The target is a bacterial acyl-CoA thioesterase.

Target sequence: MKSAEAKWAEIRHQVAFYELDPIQVVWHGNYLNYFEKARTALFNENGVDLYEFYAREGILFPIIKTSTKHIAPLRYHDELICRATIVDARVKLVVDFEIRKIHDGGVCTRGRTEQVAVRAPDMEMLFSVPGEIRRALGFWP

Starting binder sequence: GVEAHRQRLEANRGLLAEQHLANAREMIDRLEILAQDPSDETYEAFLDAGFANRQGAFDDPNATEEEIEFIESFANALGKDGTKIYKAWLAAQ

Predicted starting complex, target first:
Amino acid sequence: MKSAEAKWAEIRHQVAFYELDPIQVVWHGNYLNYFEKARTALFNENGVDLYEFYAREGILFPIIKTSTKHIAPLRYHDELICRATIVDARVKLVVDFEIRKIHDGGVCTRGRTEQVAVRAPDMEMLFSVPGEIRRALGFWP
Amino acid sequence: GVEAHRQRLEANRGLLAEQHLANAREMIDRLEILAQDPSDETYEAFLDAGFANRQGAFDDPNATEEEIEFIESFANALGKDGTKIYKAWLAAQ
């Protein structure tokens, strides 16, 4: 069985003054905010709302791993595109990120987040993503 | 307990391809170790075995729907026990 091309979404963002650190580049923690927005767009475009799913099914998806590689800095006034791509949605939600400057297309940051499914309130590990979410993100069965 | 899970697995072994049976047995073994010697390390090893069990099922193009459903139900039952053991250990620290 061959999978379809992986689903992705992009967000655009202009670096704000308050996002900078003292050396006048984007403070590294703000990259996680860019990832969050892009991941939310990816899920929304595919009919996935994890807050709604928790409210309905009692299942949460905590992030258990975040990794980043910073290649080139972002500075004040820079405009960026952050692309989120779903890499796996079967055992874990694995999302890759790539941030590029709009001006020259240069890659600034690559990242990955991993989320696992747990059942509230006992936080019981489920070891796979619920089927509804797997299928919405293009990961069969 | 652990022995009940072993009995359930063996009662259903005819449903499972050898690789899935082996992964499920490993998960039970890790649950047993966690129960006997709870720690962050034994809990992580148990979780790794659970994720590997589920991943193995998803990677098998020949897995039947009934097989996938059993593996999911089985892993979740072990996960419930593993969570309980680990939480009790944390509370005792």

Every structure and every change in binding described here is a computed prediction, not a measurement.

Is any binding penalty predicted from the binder replacements R30Q and N53L? None, and no bonus either. Position 30 in helix 2 and position 53 in helix 3 make no lasting contact with the target before or after, which probably explains the indifference. The starting design remains the reference, the best design so far, on which each round builds.

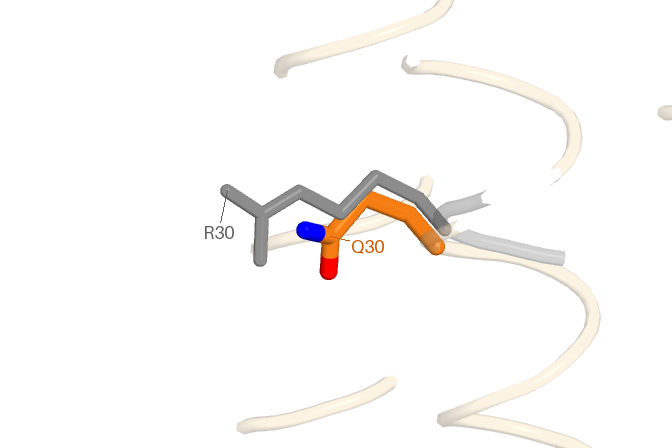
R30Q, with no target residue near enough to draw; close-ups show old side chains in gray, new ones in orange and target residues in blue. The close-ups each come from a single predicted structure, whose polar contacts are dashed; a bond that most other predictions lack is treated as absent in the text.

Up, down, or flat: predicted binding after G50Y and F51W? Sharply down, and the variant cannot be placed reliably on the target. In the reference's helix 3, G50 grazes target F127, while F51 rests against target K92, V116, M125 and F127. Enlarging both neighbors may overfill this largely hydrophobic spot.

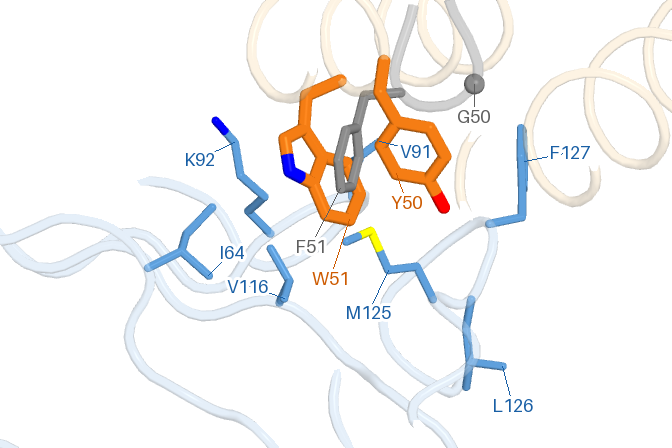
G50Y and F51W with target I64, V91, K92, V116 and M125 to F127.

Is I68L with E72P a predicted upgrade? No, more of a sidegrade, so the reference stands. These helix 4 positions lose only faint contacts, with target P141 and S128 respectively, while binder R54 settles against target V91 and S128. Proline often disrupts a helix, but the pair shows no net cost.

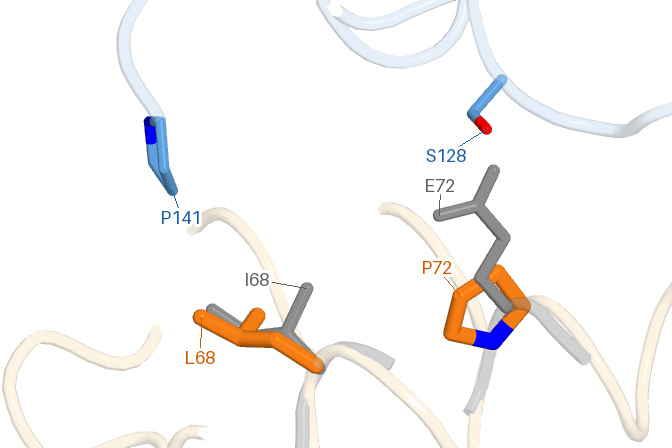
I68L and E72P with target S128 and P141.

Would you kindly say whether F51W with K80L is predicted to improve on the reference? No, it is a step backward. W51 keeps the phenylalanine's partners and adds target I64 and V91, while L80 in helix 4 still lies against target E124. The larger ring may fit awkwardly, or leucine may suit that acidic neighbor less than lysine does. Since W51 can be placed here, G50Y probably contributed to the failed placement in round 2.

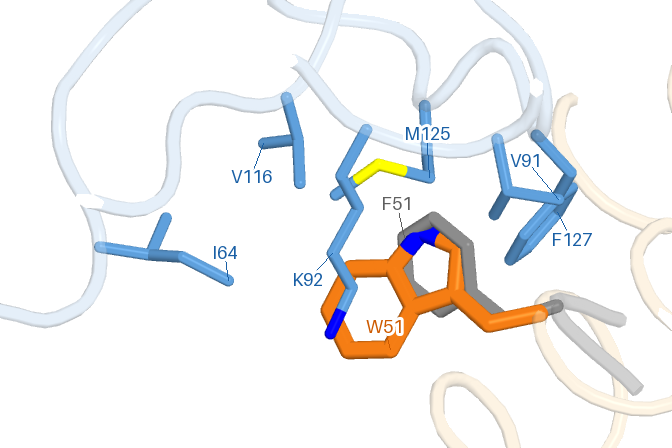
F51W with target I64, V91, K92, V116, M125 and F127.

Is any binding penalty expected from L47F and A75S? Yes, a penalty, and the pair is dropped. Position 47 in helix 3 touches target M125 and F127 with either side chain, and position 75 in helix 4 only brushes F127 in both designs. The contacts do not explain the loss.

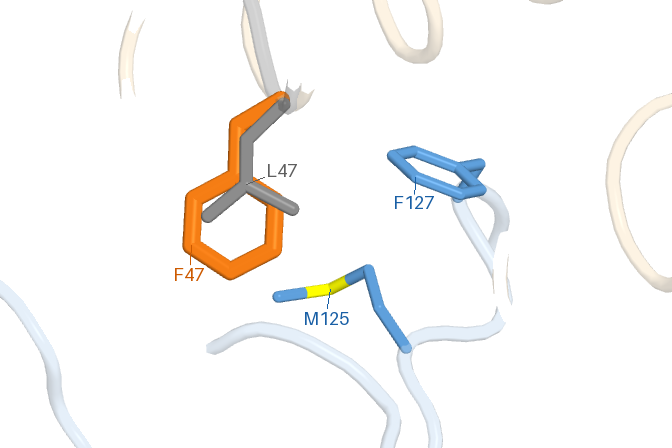
L47F with target M125 and F127.

Up, down, or flat: modelled binding after I68T and A75S? Up, and this variant becomes the reference. T68 gives up isoleucine's slight touch on target P141, while S75 now sits firmly against target F127. A small serine may fit well beside that ring, and a polar threonine may suit a position away from the target. Neither can take sole credit, but the result points to L47F as the likelier burden in round 5.

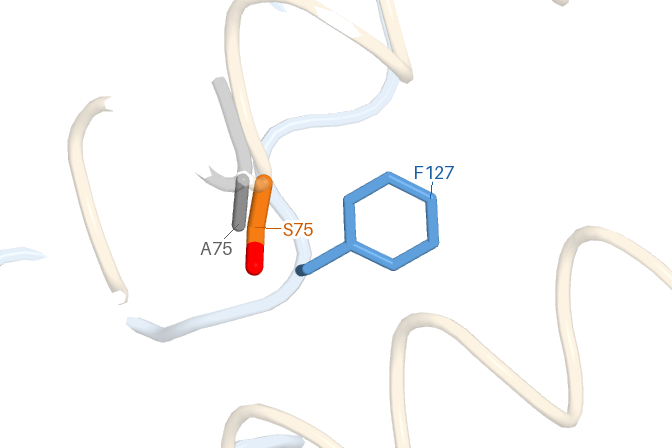
A75S with target F127.

Is F46Y with G79Q a predicted upgrade? No, a large downgrade. Y46 in helix 3 keeps its contact with target F127. In helix 4, G79 only skims target M125 and F127, whereas Q79 presses against E124 through F127 and hydrogen-bonds to E124 and the F127 backbone. Meanwhile binder N76 loses target L126, and binder K80 loses target E124. The glutamine may wedge the helix away from this target loop, though the new tyrosine hydroxyl could also cost something.

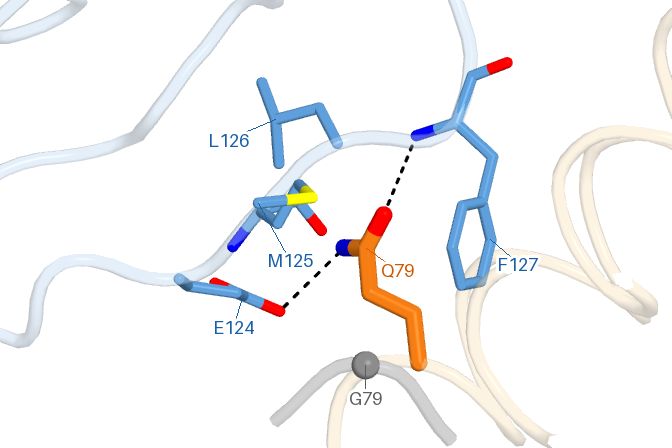
G79Q with target E124, M125, L126 and F127.

Could you tell me whether F51D with F58W is expected to improve on the reference? No, it is a long step backward, with no dependable bound structure. In the reference, F58 in helix 3 lies against target R90, V91, S128 and R134. Tryptophan may crowd that site, while aspartate at 51 would put a charge among target V116, M125 and F127, where burying it is likely to be costly.

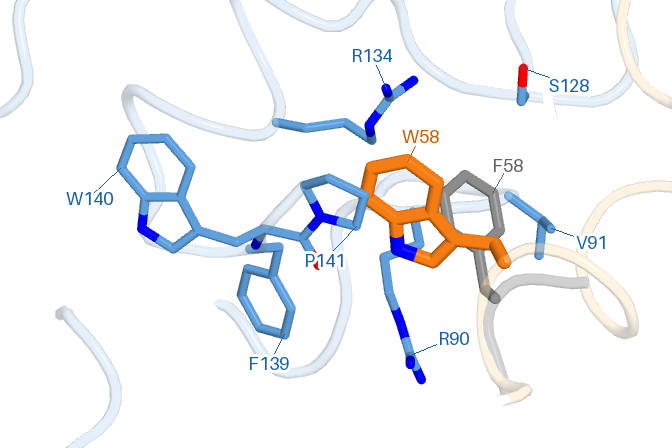
F58W laid onto the reference's pose, with target R90, V91, S128, R134 and F139 to P141.

Any predicted binding penalty from F51I and Q55W? Yes, a heavy one, and the variant's position on the target is uncertain. Isoleucine keeps position 51 hydrophobic but lacks the ring's reach and flat face. One turn along helix 3, tryptophan adds considerable bulk where Q55 meets target V91. Either could spoil the fit.

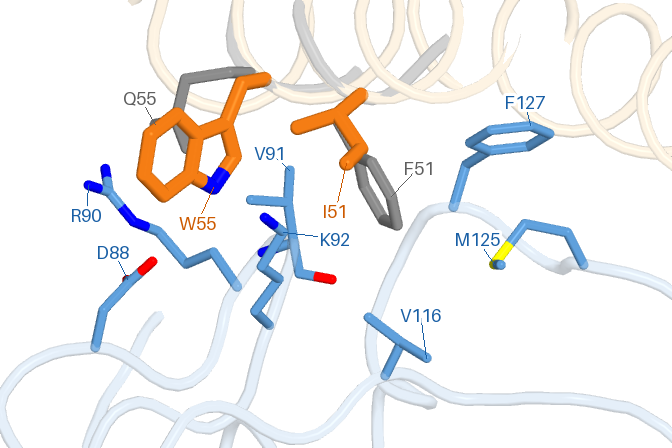
F51I and Q55W laid onto the reference's pose, with target D88, R90 to K92, V116, M125 and F127.

Up, down, or flat: computed binding after F58I and T83I? Far down. I58 keeps target R90 and V91 but no longer reaches S128 or R134. In helix 4, T83's firm contact with target E124 gives way to light touches along D122 to E124. Despite some new contacts elsewhere, the binder also loses the salt bridge from D59 to target R90, the hydrogen bond from R54 to target S128 and the contact of F46 with target F127. The pair seems to unsettle the wider interface.

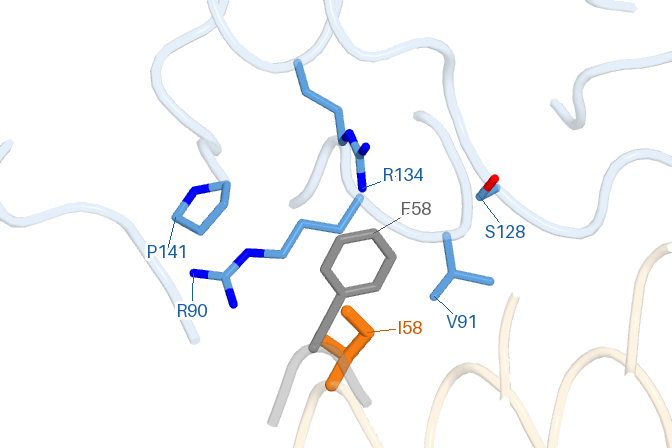
F58I with target R90, V91, S128, R134 and P141.

Is F58Y with S75Q an expected upgrade? No, a steep downgrade. Y58 gains a hydrogen bond from its backbone to target R90 but loses R134, and Q75 has only a glancing contact with target F127, where serine sits snugly. Binder F46 and N76 also slip off target F127 and L126, respectively. Both new side chains are larger and may exceed the room available.

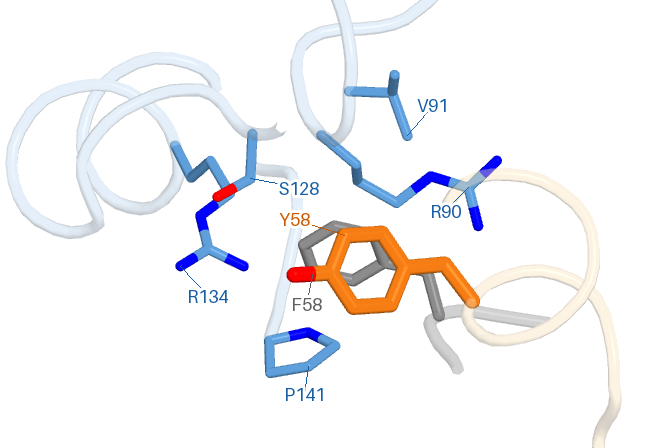
F58Y with target R90, V91, S128, R134 and P141.

Would you kindly say whether F51L with Q55S is predicted to improve on the reference? No, it is a major step backward, and no trustworthy complex emerges. Both side chains shrink, so helix 3 probably covers less of target K92, V116, M125 and F127 at position 51 and less of target V91 at position 55.

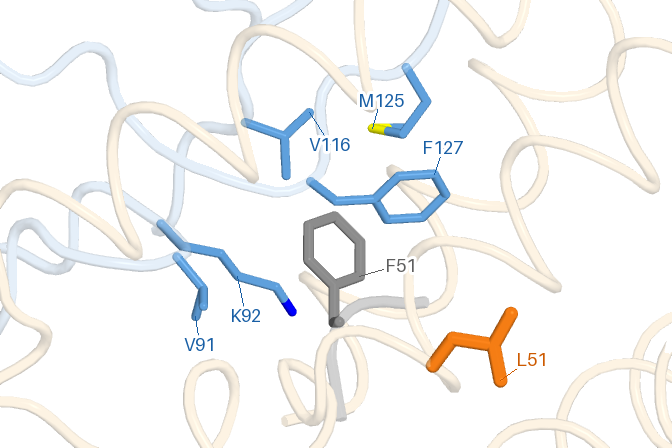
F51L laid onto the reference's pose, with target V91, K92, V116, M125 and F127.

Is any binding penalty modelled for R54Q and K87E? None, and no bonus either, so the reference stays. In helix 3, R54 touches target F127 and hydrogen-bonds to S128, but brings its positive charge near target R134. Q54 removes that repulsion and lies against V91, F127 and S128, without the hydrogen bond. In helix 4, E87 loses lysine's hydrogen bond to the target D122 backbone, and binder F51 also loses target M125. Gains and losses may cancel.

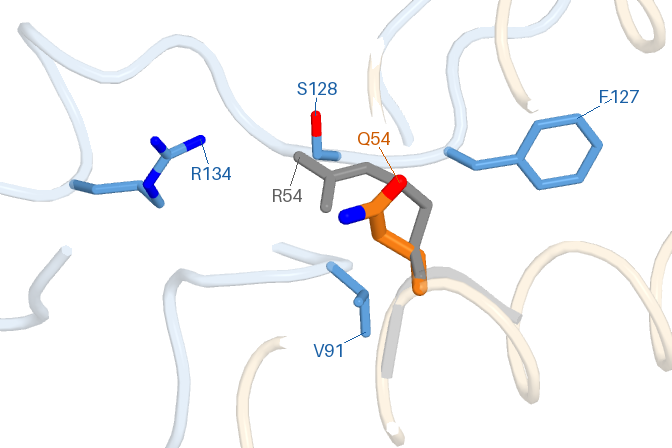
R54Q with target V91, F127, S128 and R134.

Up, down, or flat: predicted binding after M27Q and R54M? Up, making this the new reference. Q27 in helix 2 loosens methionine's contact with target F127. M54 sheds the charge near target R134 and nestles against V91, F127 and S128. Binder F58 now reaches target P141, and binder E72 hydrogen-bonds to target S128. Methionine plausibly suits the valine and phenylalanine better than glutamine does, but its share is not isolated, since the two replacements at 54 have different companions.

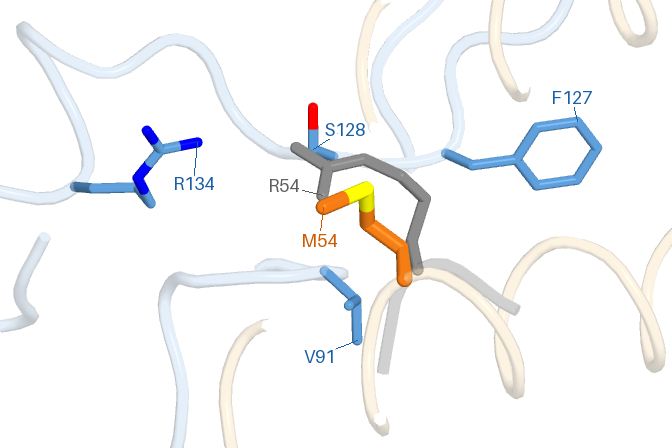
R54M with target V91, F127, S128 and R134.

Is G79W with K87H a predicted upgrade? No, a severe downgrade, without a credible bound arrangement. Tryptophan puts the largest side chain where glycine lets helix 4 pass close to target M125 and F127, and histidine may be too short for K87's hydrogen bond to the target D122 backbone. Together with round 7, this suggests little spare room at 79.

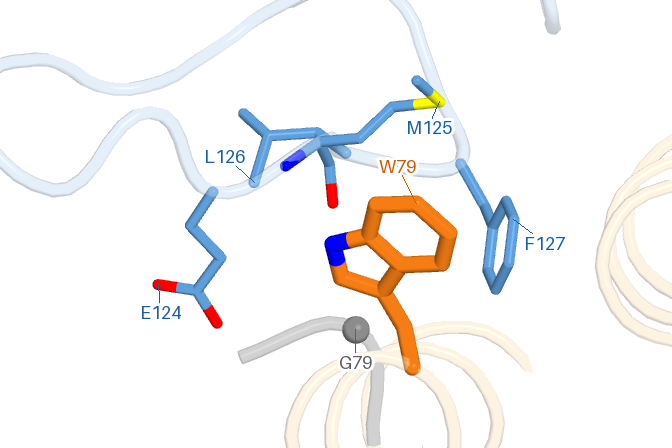
G79W with target E124, M125, L126 and F127.

May I ask whether G50A with N76S is expected to improve on the reference? No, it is a step backward. A50 makes fuller contact with target F127, but binder F46 and S75 lose theirs, as though even a methyl group displaces the ring. In helix 4, the reference's N76 lies against target L126 and hydrogen-bonds to the F127 backbone. The shorter S76 does neither and merely grazes target E124, a residue that binder T83 no longer rests against.

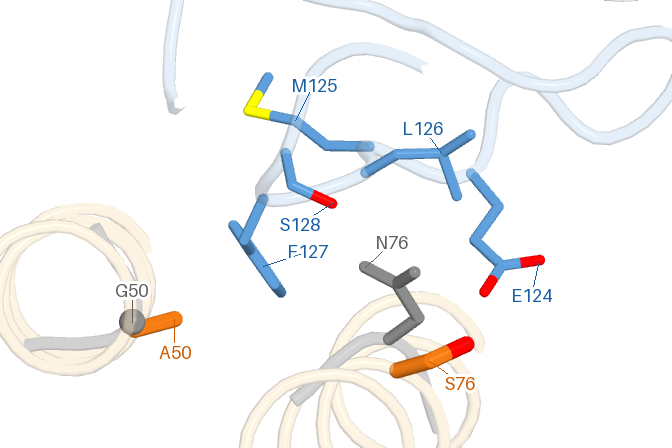
G50A and N76S with target E124 to S128.

Any computed binding penalty from L47M and F51L? Yes, a penalty. M47 keeps target M125 but loses F127. L51 touches target M125 and F127 but gives up K92 and V116, which phenylalanine reaches in the reference. Hydrophobic character alone seems insufficient at these helix 3 positions, and shape probably matters too.

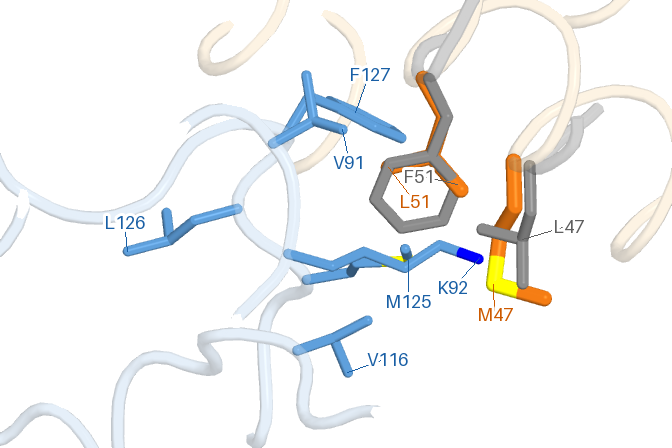
L47M and F51L with target V91, K92, V116 and M125 to F127.

Up, down, or flat: expected binding after D59M and N76D? Steeply down. M59 in helix 3 trades the salt bridge with target R90 for a faint touch. D76 forms a salt bridge with target R119 but lies near the like-charged E124, and it loses asparagine's contact with L126 and hydrogen bond to the F127 backbone. Binder K80 also ends up near target R119, and binder T83 loses a hydrogen bond to the target M125 backbone. The new salt bridge apparently cannot repay these costs.

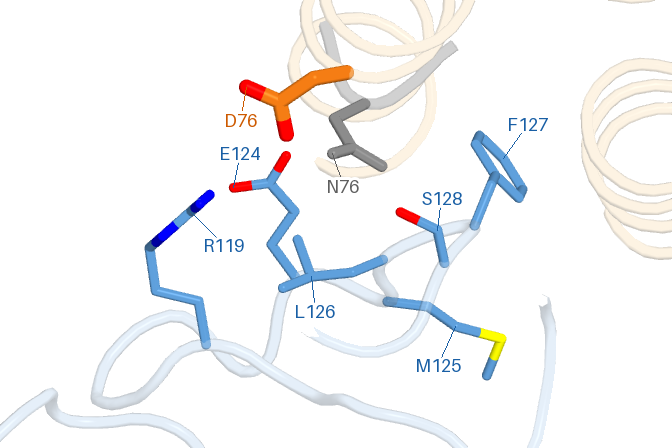
N76D with target R119 and E124 to S128.

The best design overall comes from round 14. It carries M27Q, R54M, I68T and A75S, and is predicted to bind far better than the starting design.

Final binder sequence: GVEAHRQRLEANRGLLAEQHLANAREQIDRLEILAQDPSDETYEAFLDAGFANMQGAFDDPNATEEETEFIESFSNALGKDGTKIYKAWLAAQ

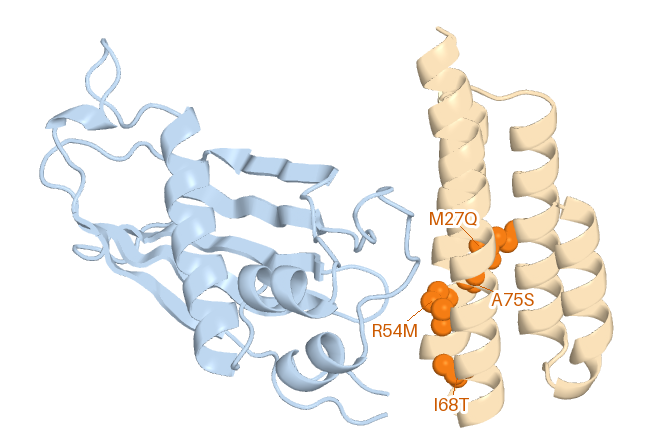
The whole final complex, with the target pale blue, the binder pale orange and side chains that differ from the start as orange spheres.

Because the replacements come in pairs, preferences at single positions are inferences. The predictions favor a close hydrophobic fit around target F127, supplied by binder F46, L47, F51 and M54, with a small serine at 75 and glycines at 50 and 79 leaving room. They favor phenylalanine at 51, against target K92, V116 and F127, and at 58, against target R90, V91, S128, R134 and P141. Every variant that changes either ring fares worse.

Around this core, the favored design keeps polar side chains. Binder Q55 meets target V91, D59 pairs with target R90, and E72 engages target S128 and R134. Binder N76, T83 and K87 hydrogen-bond to the target backbone at F127, M125 and D122, respectively, while K80 lies against target E124. The predictions argue against added bulk at 50, 75 or 79, a positive charge at 54, and giving up the acid at 59 or the amide at 76.